A lone phenylalanine is the only aromatic residue at a largely helical site on the target, a type II toxin-antitoxin system RelE/ParE family toxin from a Deltaproteobacteria bacterium. Nanobody variants were compared at this site. All structures and outcomes came from computational prediction, and none was measured in the laboratory.

Target sequence: MKDFRVEAVAQTEFEEAAVWYENQRLGLGLEFIAEVDRVLIRIAHTDRFSTAPIATIHGGVIRREFVDRFPYHVIFVETETLRRVIMIRRGSSAPARWRSRI

Starting nanobody: DVQLVESGGGLVQPGGSLRLSCAYSGSISSRTLMDWYRQAPGKERELVAGIIRDSSNYADSTNYADSVKGRFTISRDSAKNTVYLQMNSLKPEDTAVYYCNAKHILKSPQGDYWGQGTQVTVSS

The predicted pose of the binder on its target:
Amino acid sequence: MKDFRVEAVAQTEFEEAAVWYENQRLGLGLEFIAEVDRVLIRIAHTDRFSTAPIATIHGGVIRREFVDRFPYHVIFVETETLRRVIMIRRGSSAPARWRSRI
Amino acid sequence: DVQLVESGGGLVQPGGSLRLSCAYSGSISSRTLMDWYRQAPGKERELVAGIIRDSSNYADSTNYADSVKGRFTISRDSAKNTVYLQMNSLKPEDTAVYYCNAKHILKSPQGDYWGQGTQVTVSS
């Protein structure tokens, strides 16, 4: 079992998105939180991902998971011992923005 | 380690008003969703109103269920650690136990706190 963390910058991105959705409609932020939580649980507990990583780095790989119903994705670093969420952003963001966070 | 205590419920005639209070203790982050829910006998708990700090303009943002818009107002007094629900033009359909909820976005589900509820009865 790998250790699991969410980096502070990704935590802030998640919080800001949830606030933004709740401002659009009562309860929409709660729905967004539930969908992101489902992804985070999957990242924390999946034994082995079958999809190709989006990049290789020293000591690990970069992986991406999508948030159902919302145009968000979750970027994380995976090593032998750790999964570390580094970005929670809209999928239309510039492609390599996560590179400054590794 | 967050505690929520509702008060202000009671018996009121149709057309009347009540103000519910939700006093909170413990550390509440600025990114906490504060909501009022209600549960009528035989029905599921439903979201009624919510308040959250909009950091872009340093003001609270509020939203309401369609069934209470124009009659209920949610507000916050941060100096008193209290969220209010002002309920005007009450109808028999508003009869329910009202619950205060605080949800820390990053600590779900362990950051989901509930009060014990306060009964509101609208009856002639």

Numbering is sequential along each chain rather than by an antibody scheme, and all substitutions were in the nanobody. Initially, its CDR3 loop placed Ile105 against target Phe14, Glu15, Ala18 and Ile33, and Leu106 against target Gln11, Phe14 and Glu15. CDR1 contributed Arg31 and Leu33, CDR2 contributed Ile52, and framework residues met target Glu22, Asn23 and Leu26.

## Round 1

Leu33His with Ile105Arg sharply decreased predicted affinity relative to the starting design. Leu33 had rested against target Glu22 and Leu30, and Ile105 on the largely nonpolar patch around target Phe14. The variant could not be placed reliably, but burying polar or charged groups there was plausibly costly.

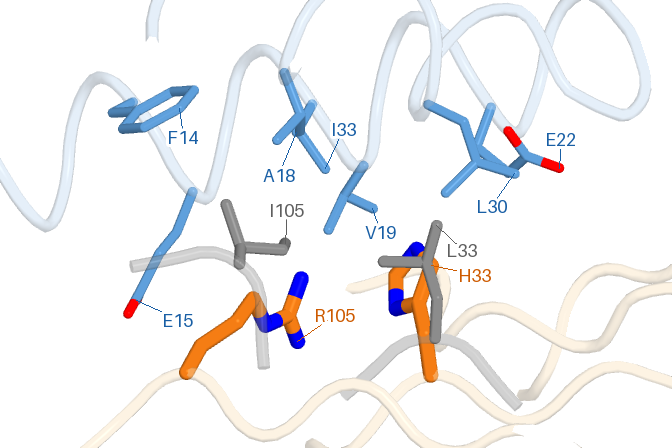
Ile105Arg and Leu33His are overlaid on the earlier pose near target Phe14, Glu22 and Leu30, with old side chains gray, new ones orange and target residues blue. Throughout, dashed lines are the polar contacts of just the one model drawn; the text counts only contacts that most of the models share.

## Round 2

Asp54Leu and Ser108Thr were predicted to weaken binding greatly. Asp54 in CDR2 had only grazed target Asn23, while Ser108 in CDR3 had hydrogen-bonded to target Asp37. No dependable complex emerged, and these modest contacts did not explain so large a loss.

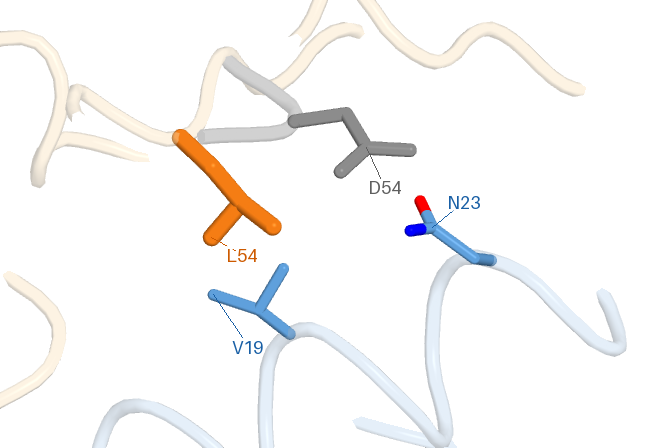
Asp54Leu is superimposed on the earlier pose beside target Val19 and Asn23.

## Round 3

With Lys103Leu and Ile105Tyr, both in CDR3, predicted affinity fell steeply. Lys103 had lain against target Leu30. The new binding geometry was uncertain, although tyrosine may have been too bulky for the space that Ile105 had filled between target Phe14, Ala18 and Ile33.

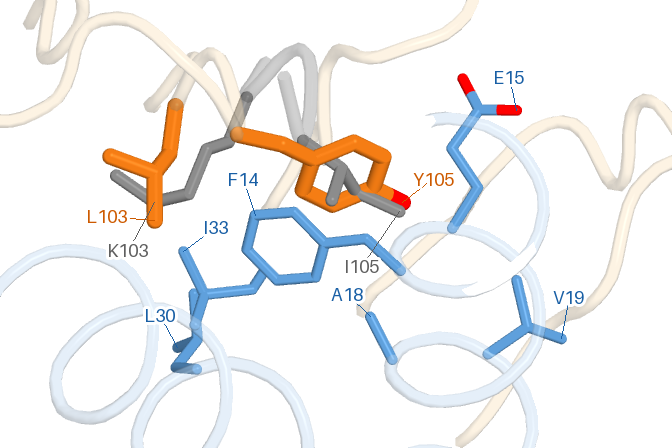
Ile105Tyr and Lys103Leu appear with target Phe14, Ala18, Leu30 and Ile33.

## Round 4

Arg31Phe, Leu33Gly and Asp54Ala left predicted affinity about the same and were not kept. Phe31 lost the arginine's contact with target Glu15, while Gly33 and Ala54 merely brushed the toxin. The nanobody shifted, bringing Asp35 against target Leu30 and Ile52 against target Ala18 and Glu22. These gains may have offset the losses, which extended to CDR3.

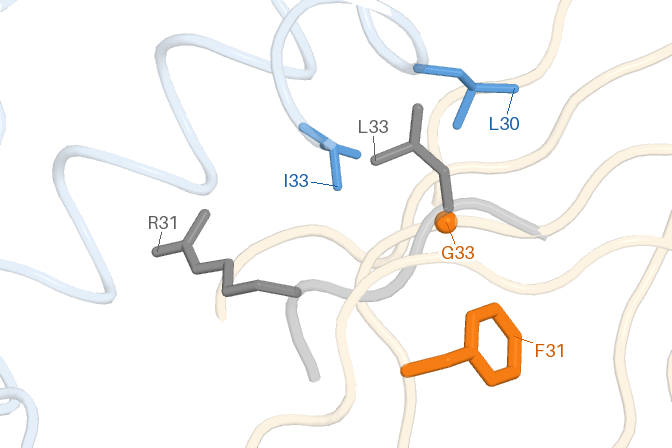
Arg31Phe and Leu33Gly are shown near target Leu30 and Ile33, with the old binder laid onto the new pose.

## Round 5

Together, Arg31Leu, Leu106Phe and Ser108Arg decreased predicted affinity. They removed a positive charge beside target Glu15 and the hydroxyl that had bonded to target Asp37, and enlarged the side chain next to target Phe14. Without a trustworthy model of the complex, the responsible change remained unclear.

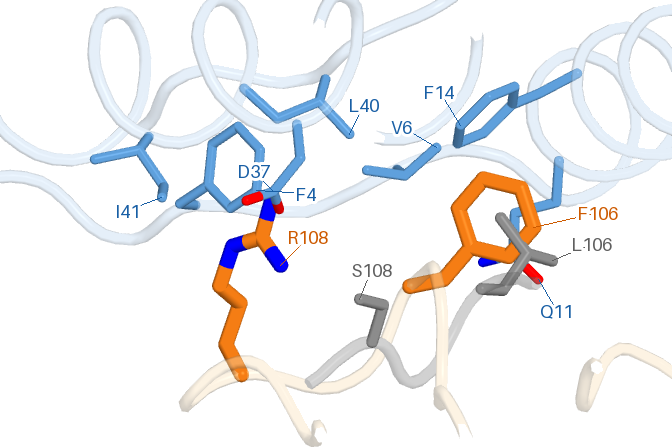
Leu106Phe and Ser108Arg are drawn with target Val6, Gln11, Phe14 and Asp37.

## Round 6

Lys103Arg with Leu106Phe was predicted to strengthen binding, giving the best design so far. Arg103 preserved the contact with target Leu30, and Phe106 reached target Val6 as well as Gln11 and Phe14, although Ser108 lost its hydrogen bond to target Asp37. The larger ring probably covered this hydrophobic patch better, which would implicate its companions in round 5, but neither substitution was tested alone.

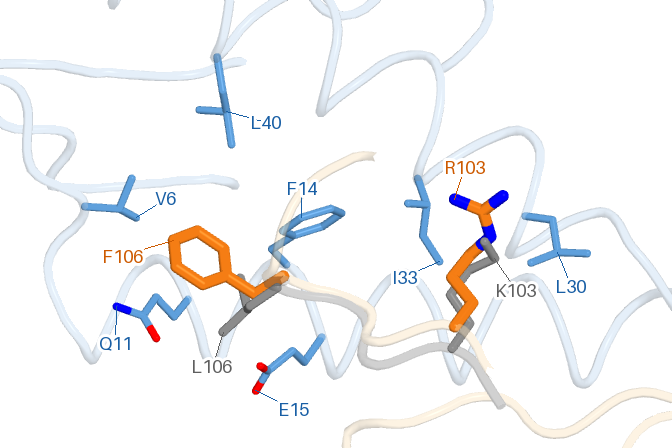
Leu106Phe and Lys103Arg appear beside target Val6, Gln11, Phe14 and Leu30.

## Round 7

Adding Arg31Asn and Leu33Tyr produced a large decrease in predicted affinity. In the best design so far, Arg31 formed a salt bridge with target Glu15, which neutral asparagine could not reproduce. Tyrosine may also have brought an unwelcome hydroxyl near target Leu30, though the variant's placement was unreliable.

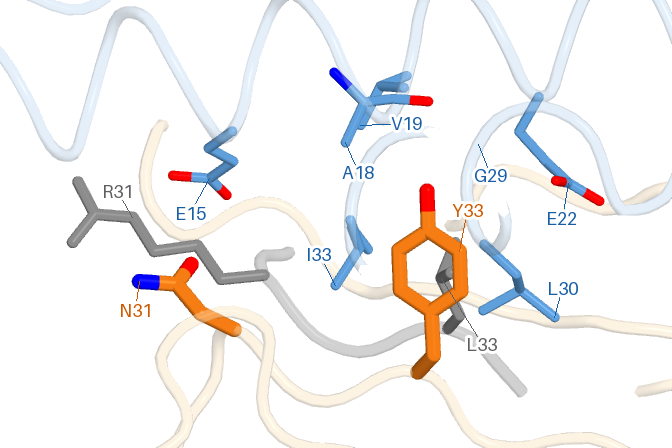
Leu33Tyr and Arg31Asn are shown with target Glu15, Glu22, Leu30 and Ile33.

## Round 8

Asp35Ser and Phe106Gly were predicted to weaken binding. Serine removed a negative charge from CDR1 near target Glu22, but Gly106 only skimmed target Gln11 and Phe14 and no longer reached target Val6. Losing the ring probably outweighed any electrostatic relief.

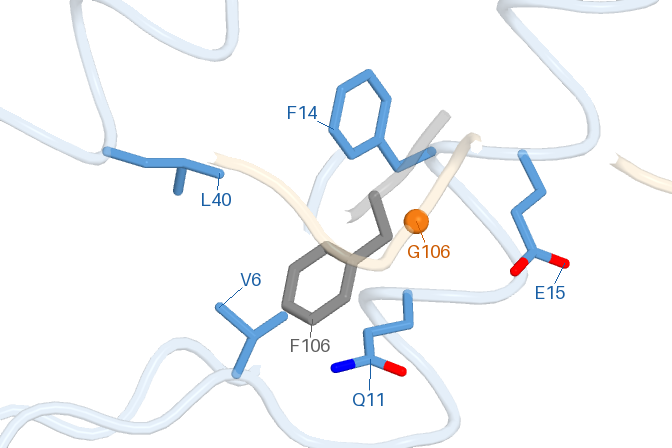
Phe106Gly is drawn beside target Val6, Gln11 and Phe14.

## Round 9

Asp35Thr and Pro109Lys increased predicted affinity, and both were carried forward. Neither new residue held a steady contact with the toxin, although Pro109 in CDR3 had touched target Ile41. Framework Leu47 gained a contact with target Leu30. Relief of the repulsion between Asp35 and target Glu22 was a plausible cause, but could not be separated from the effect of the lysine.

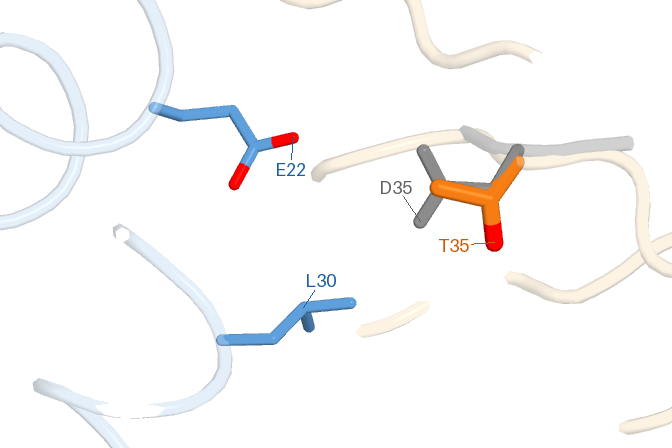
Asp35Thr appears near target Glu22 and Leu30.

## Round 10

After Leu33Val, Ile52Val and Ile105Leu, predicted affinity dropped sharply, and the binding arrangement became uncertain. The valines shortened side chains that had met target Val19, Glu22 and Leu30, while leucine moved the branch point beside target Phe14. All three remained hydrophobic, suggesting that size and shape also mattered.

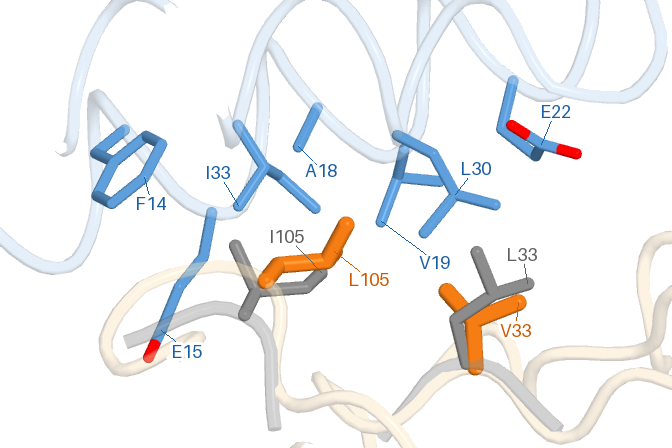
Ile105Leu and Leu33Val are overlaid on the earlier pose with target Phe14, Ala18, Glu22 and Leu30.

## Round 11

Ile52Leu with Ile105Pro was predicted to weaken binding severely. Leu52 kept its contact with target Val19 and added target Glu22, but Pro105 no longer reached target Phe14. Framework Asn63 also lost a hydrogen bond to the backbone of target Asn23. Proline may have both underfilled the patch and constrained CDR3.

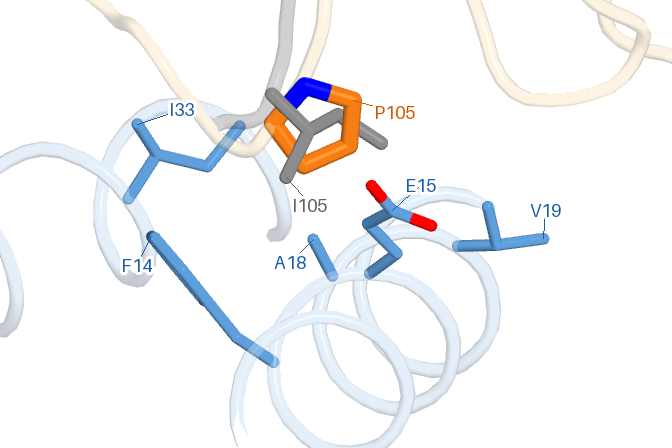
Ile105Pro is shown among target Phe14, Glu15, Ala18 and Ile33.

## Round 12

Arg31Ala, Leu33Phe and Ile52Val made little difference to predicted affinity and were not retained. Phe33 spread beyond the leucine's footprint onto target Ala18, Val19, Gly29 and Ile33, and Val52 still met target Val19. Ala31, however, gave up the salt bridge to target Glu15, and Leu47, Asn63 and Phe106 also lost contacts. The gains and losses may have cancelled.

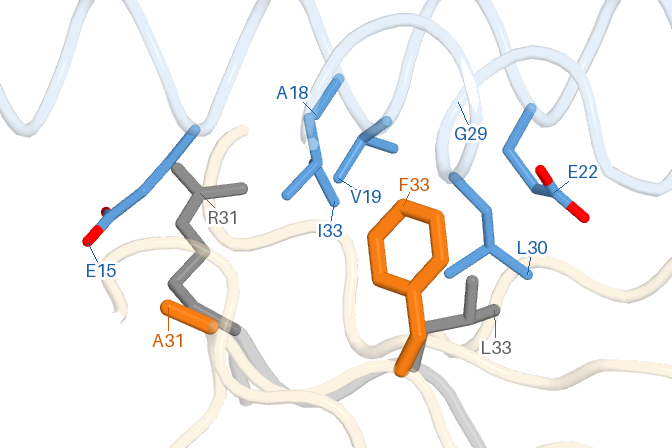
Leu33Phe and Arg31Ala appear with target Glu15, Ala18, Val19, Leu30 and Ile33.

## Round 13

The combination of Tyr58Asp, Phe106Leu and Lys109Gly greatly decreased predicted affinity. The nanobody moved, leaving Leu106 only glancing contacts with target Gln11 and Asp37 in place of the ring's packing against target Val6 and Phe14. Neither Tyr58 in CDR2 nor Lys109 had engaged the toxin consistently, which pointed toward position 106 without excluding indirect effects.

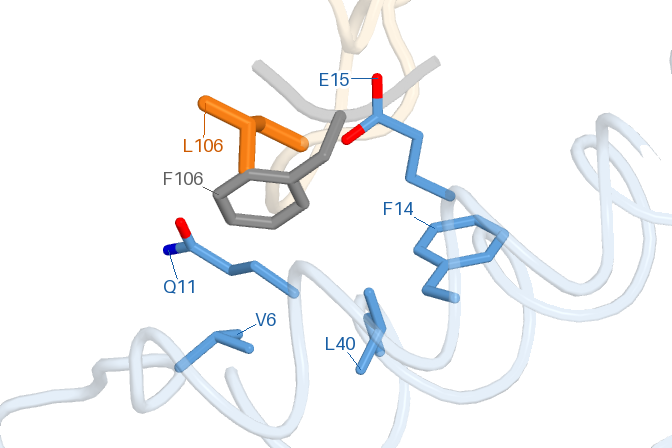
Phe106Leu is drawn with target Val6, Gln11, Phe14 and Glu15.

## Round 14

Asp54Asn, Ile105Ala and Phe106Trp were predicted to make binding much weaker. Position 54 stayed peripheral. Ala105 lost target Phe14 and Ala18, while Trp106 retained target Val6 and Gln11 but lost Phe14 and Glu15. Alanine was probably too short, and tryptophan perhaps too large to settle as phenylalanine had.

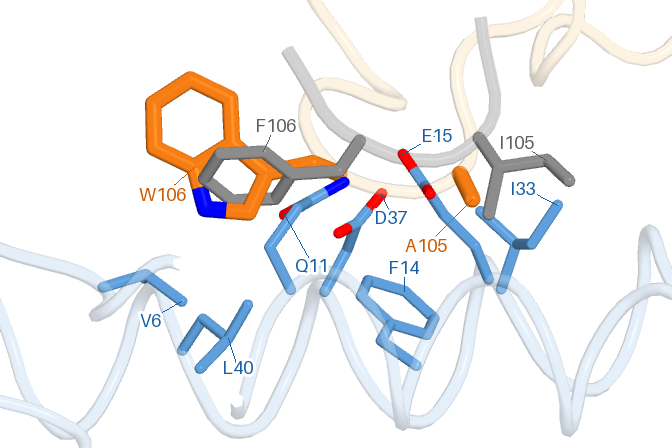
Phe106Trp and Ile105Ala are shown near target Val6, Gln11, Phe14 and Ile33.

## Round 15

With Leu33Ile and Phe106His, predicted affinity decreased. The new isoleucine held target Leu30 but lost target Glu22, and His106 made only faint contact with target Gln11 and Glu15. The smaller, more polar ring appeared poorly suited to the surface formed by target Val6 and Phe14.

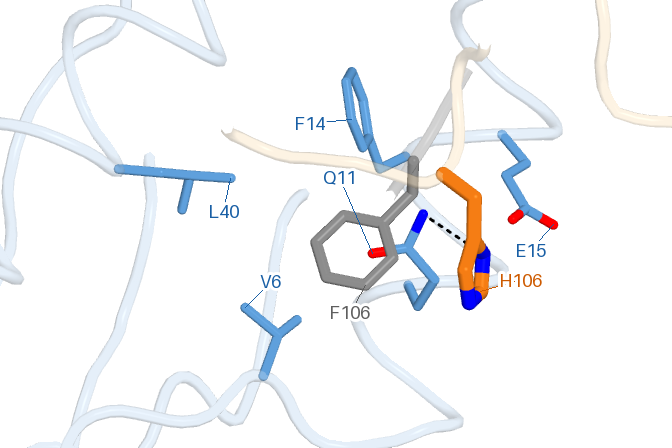
Phe106His appears beside target Val6, Gln11, Phe14 and Glu15.

## Round 16

Ile105Val and Phe106Leu caused a steep decrease in predicted affinity. Val105, one carbon smaller, lost target Phe14 while keeping its other partners, and Leu106 no longer reached target Val6. Even modest trimming of these adjacent side chains therefore seemed costly, although their individual shares were unknown.

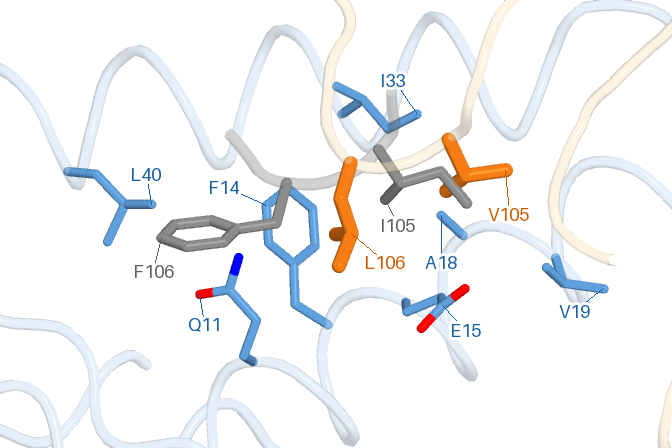
Ile105Val and Phe106Leu are drawn among target Gln11, Phe14, Ala18 and Ile33.

## Round 17

Leu33Phe, Ile52Tyr and Ser55Gln were predicted to strengthen binding and were adopted. Phe33 added contacts with target Ala18, Val19 and Ile33. Tyr52 extended from target Val19 to Glu22 and hydrogen-bonded to target Asn23, which lost its bond with framework Ser61. Gln55 scarcely reached target Glu15. Unlike in round 12, Arg31 was retained, and it gained a hydrogen bond to target Gln11. Broader aromatic packing alongside that arginine plausibly explained the increase.

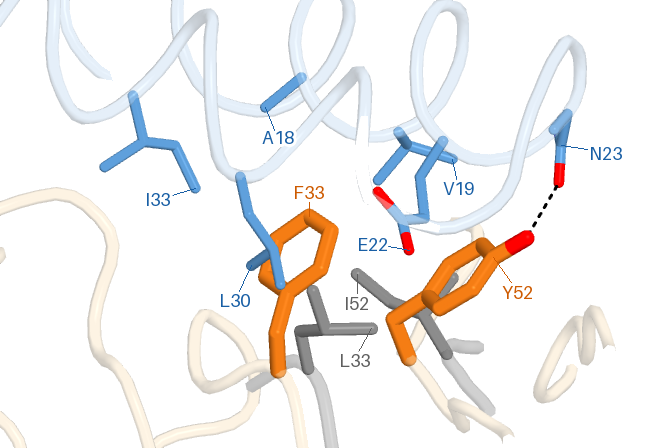
Leu33Phe and Ile52Tyr are shown with target Ala18, Val19, Glu22, Asn23 and Leu30.

## Final design and site preferences

The round 17 variant was the best overall, with far higher predicted affinity than the starting nanobody and a confidently modelled interface. It carried Leu33Phe, Asp35Thr, Ile52Tyr, Ser55Gln, Lys103Arg, Leu106Phe and Pro109Lys.

Final sequence: DVQLVESGGGLVQPGGSLRLSCAYSGSISSRTFMTWYRQAPGKERELVAGIYRDQSNYADSTNYADSVKGRFTISRDSAKNTVYLQMNSLKPEDTAVYYCNARHIFKSKQGDYWGQGTQVTVSS

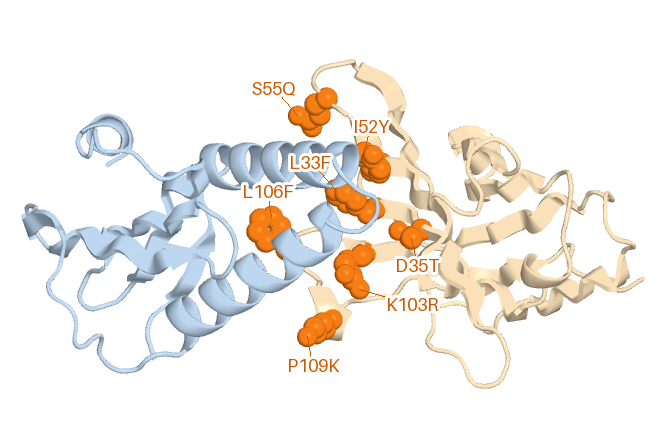
The final complex shows the target in pale blue and the binder in pale orange, with side chains that differ from the start as orange spheres.

Because substitutions came in groups, preferences at single positions remained inferences. The predictions most consistently favored a closely fitted hydrophobic pair in CDR3: Ile105 against target Phe14, Glu15 and Ile33, and Phe106 against target Val6, Gln11, Phe14 and Leu40. They also favored aromatic side chains over target Val19 and Glu22, with Phe33 reaching target Leu30 and Tyr52 bonding to target Asn23.

Polar contacts surrounded this core. Arg31 paired with target Glu15 and bonded to target Gln11 and Thr12, Asp54 bonded to target Asn23, and Ser108 again bonded to target Asp37. In the framework, Asn63 held the backbone of target Glu22 and Asn23 and joined Leu47 against target Leu26.

The predictions argued against replacing Ile105, even with leucine or valine, and against smaller, more polar or bulkier replacements for Phe106. More tentatively, they favored keeping the positive charge at binder position 31, avoiding polar rings at position 33, and leaving position 35 uncharged beside target Glu22.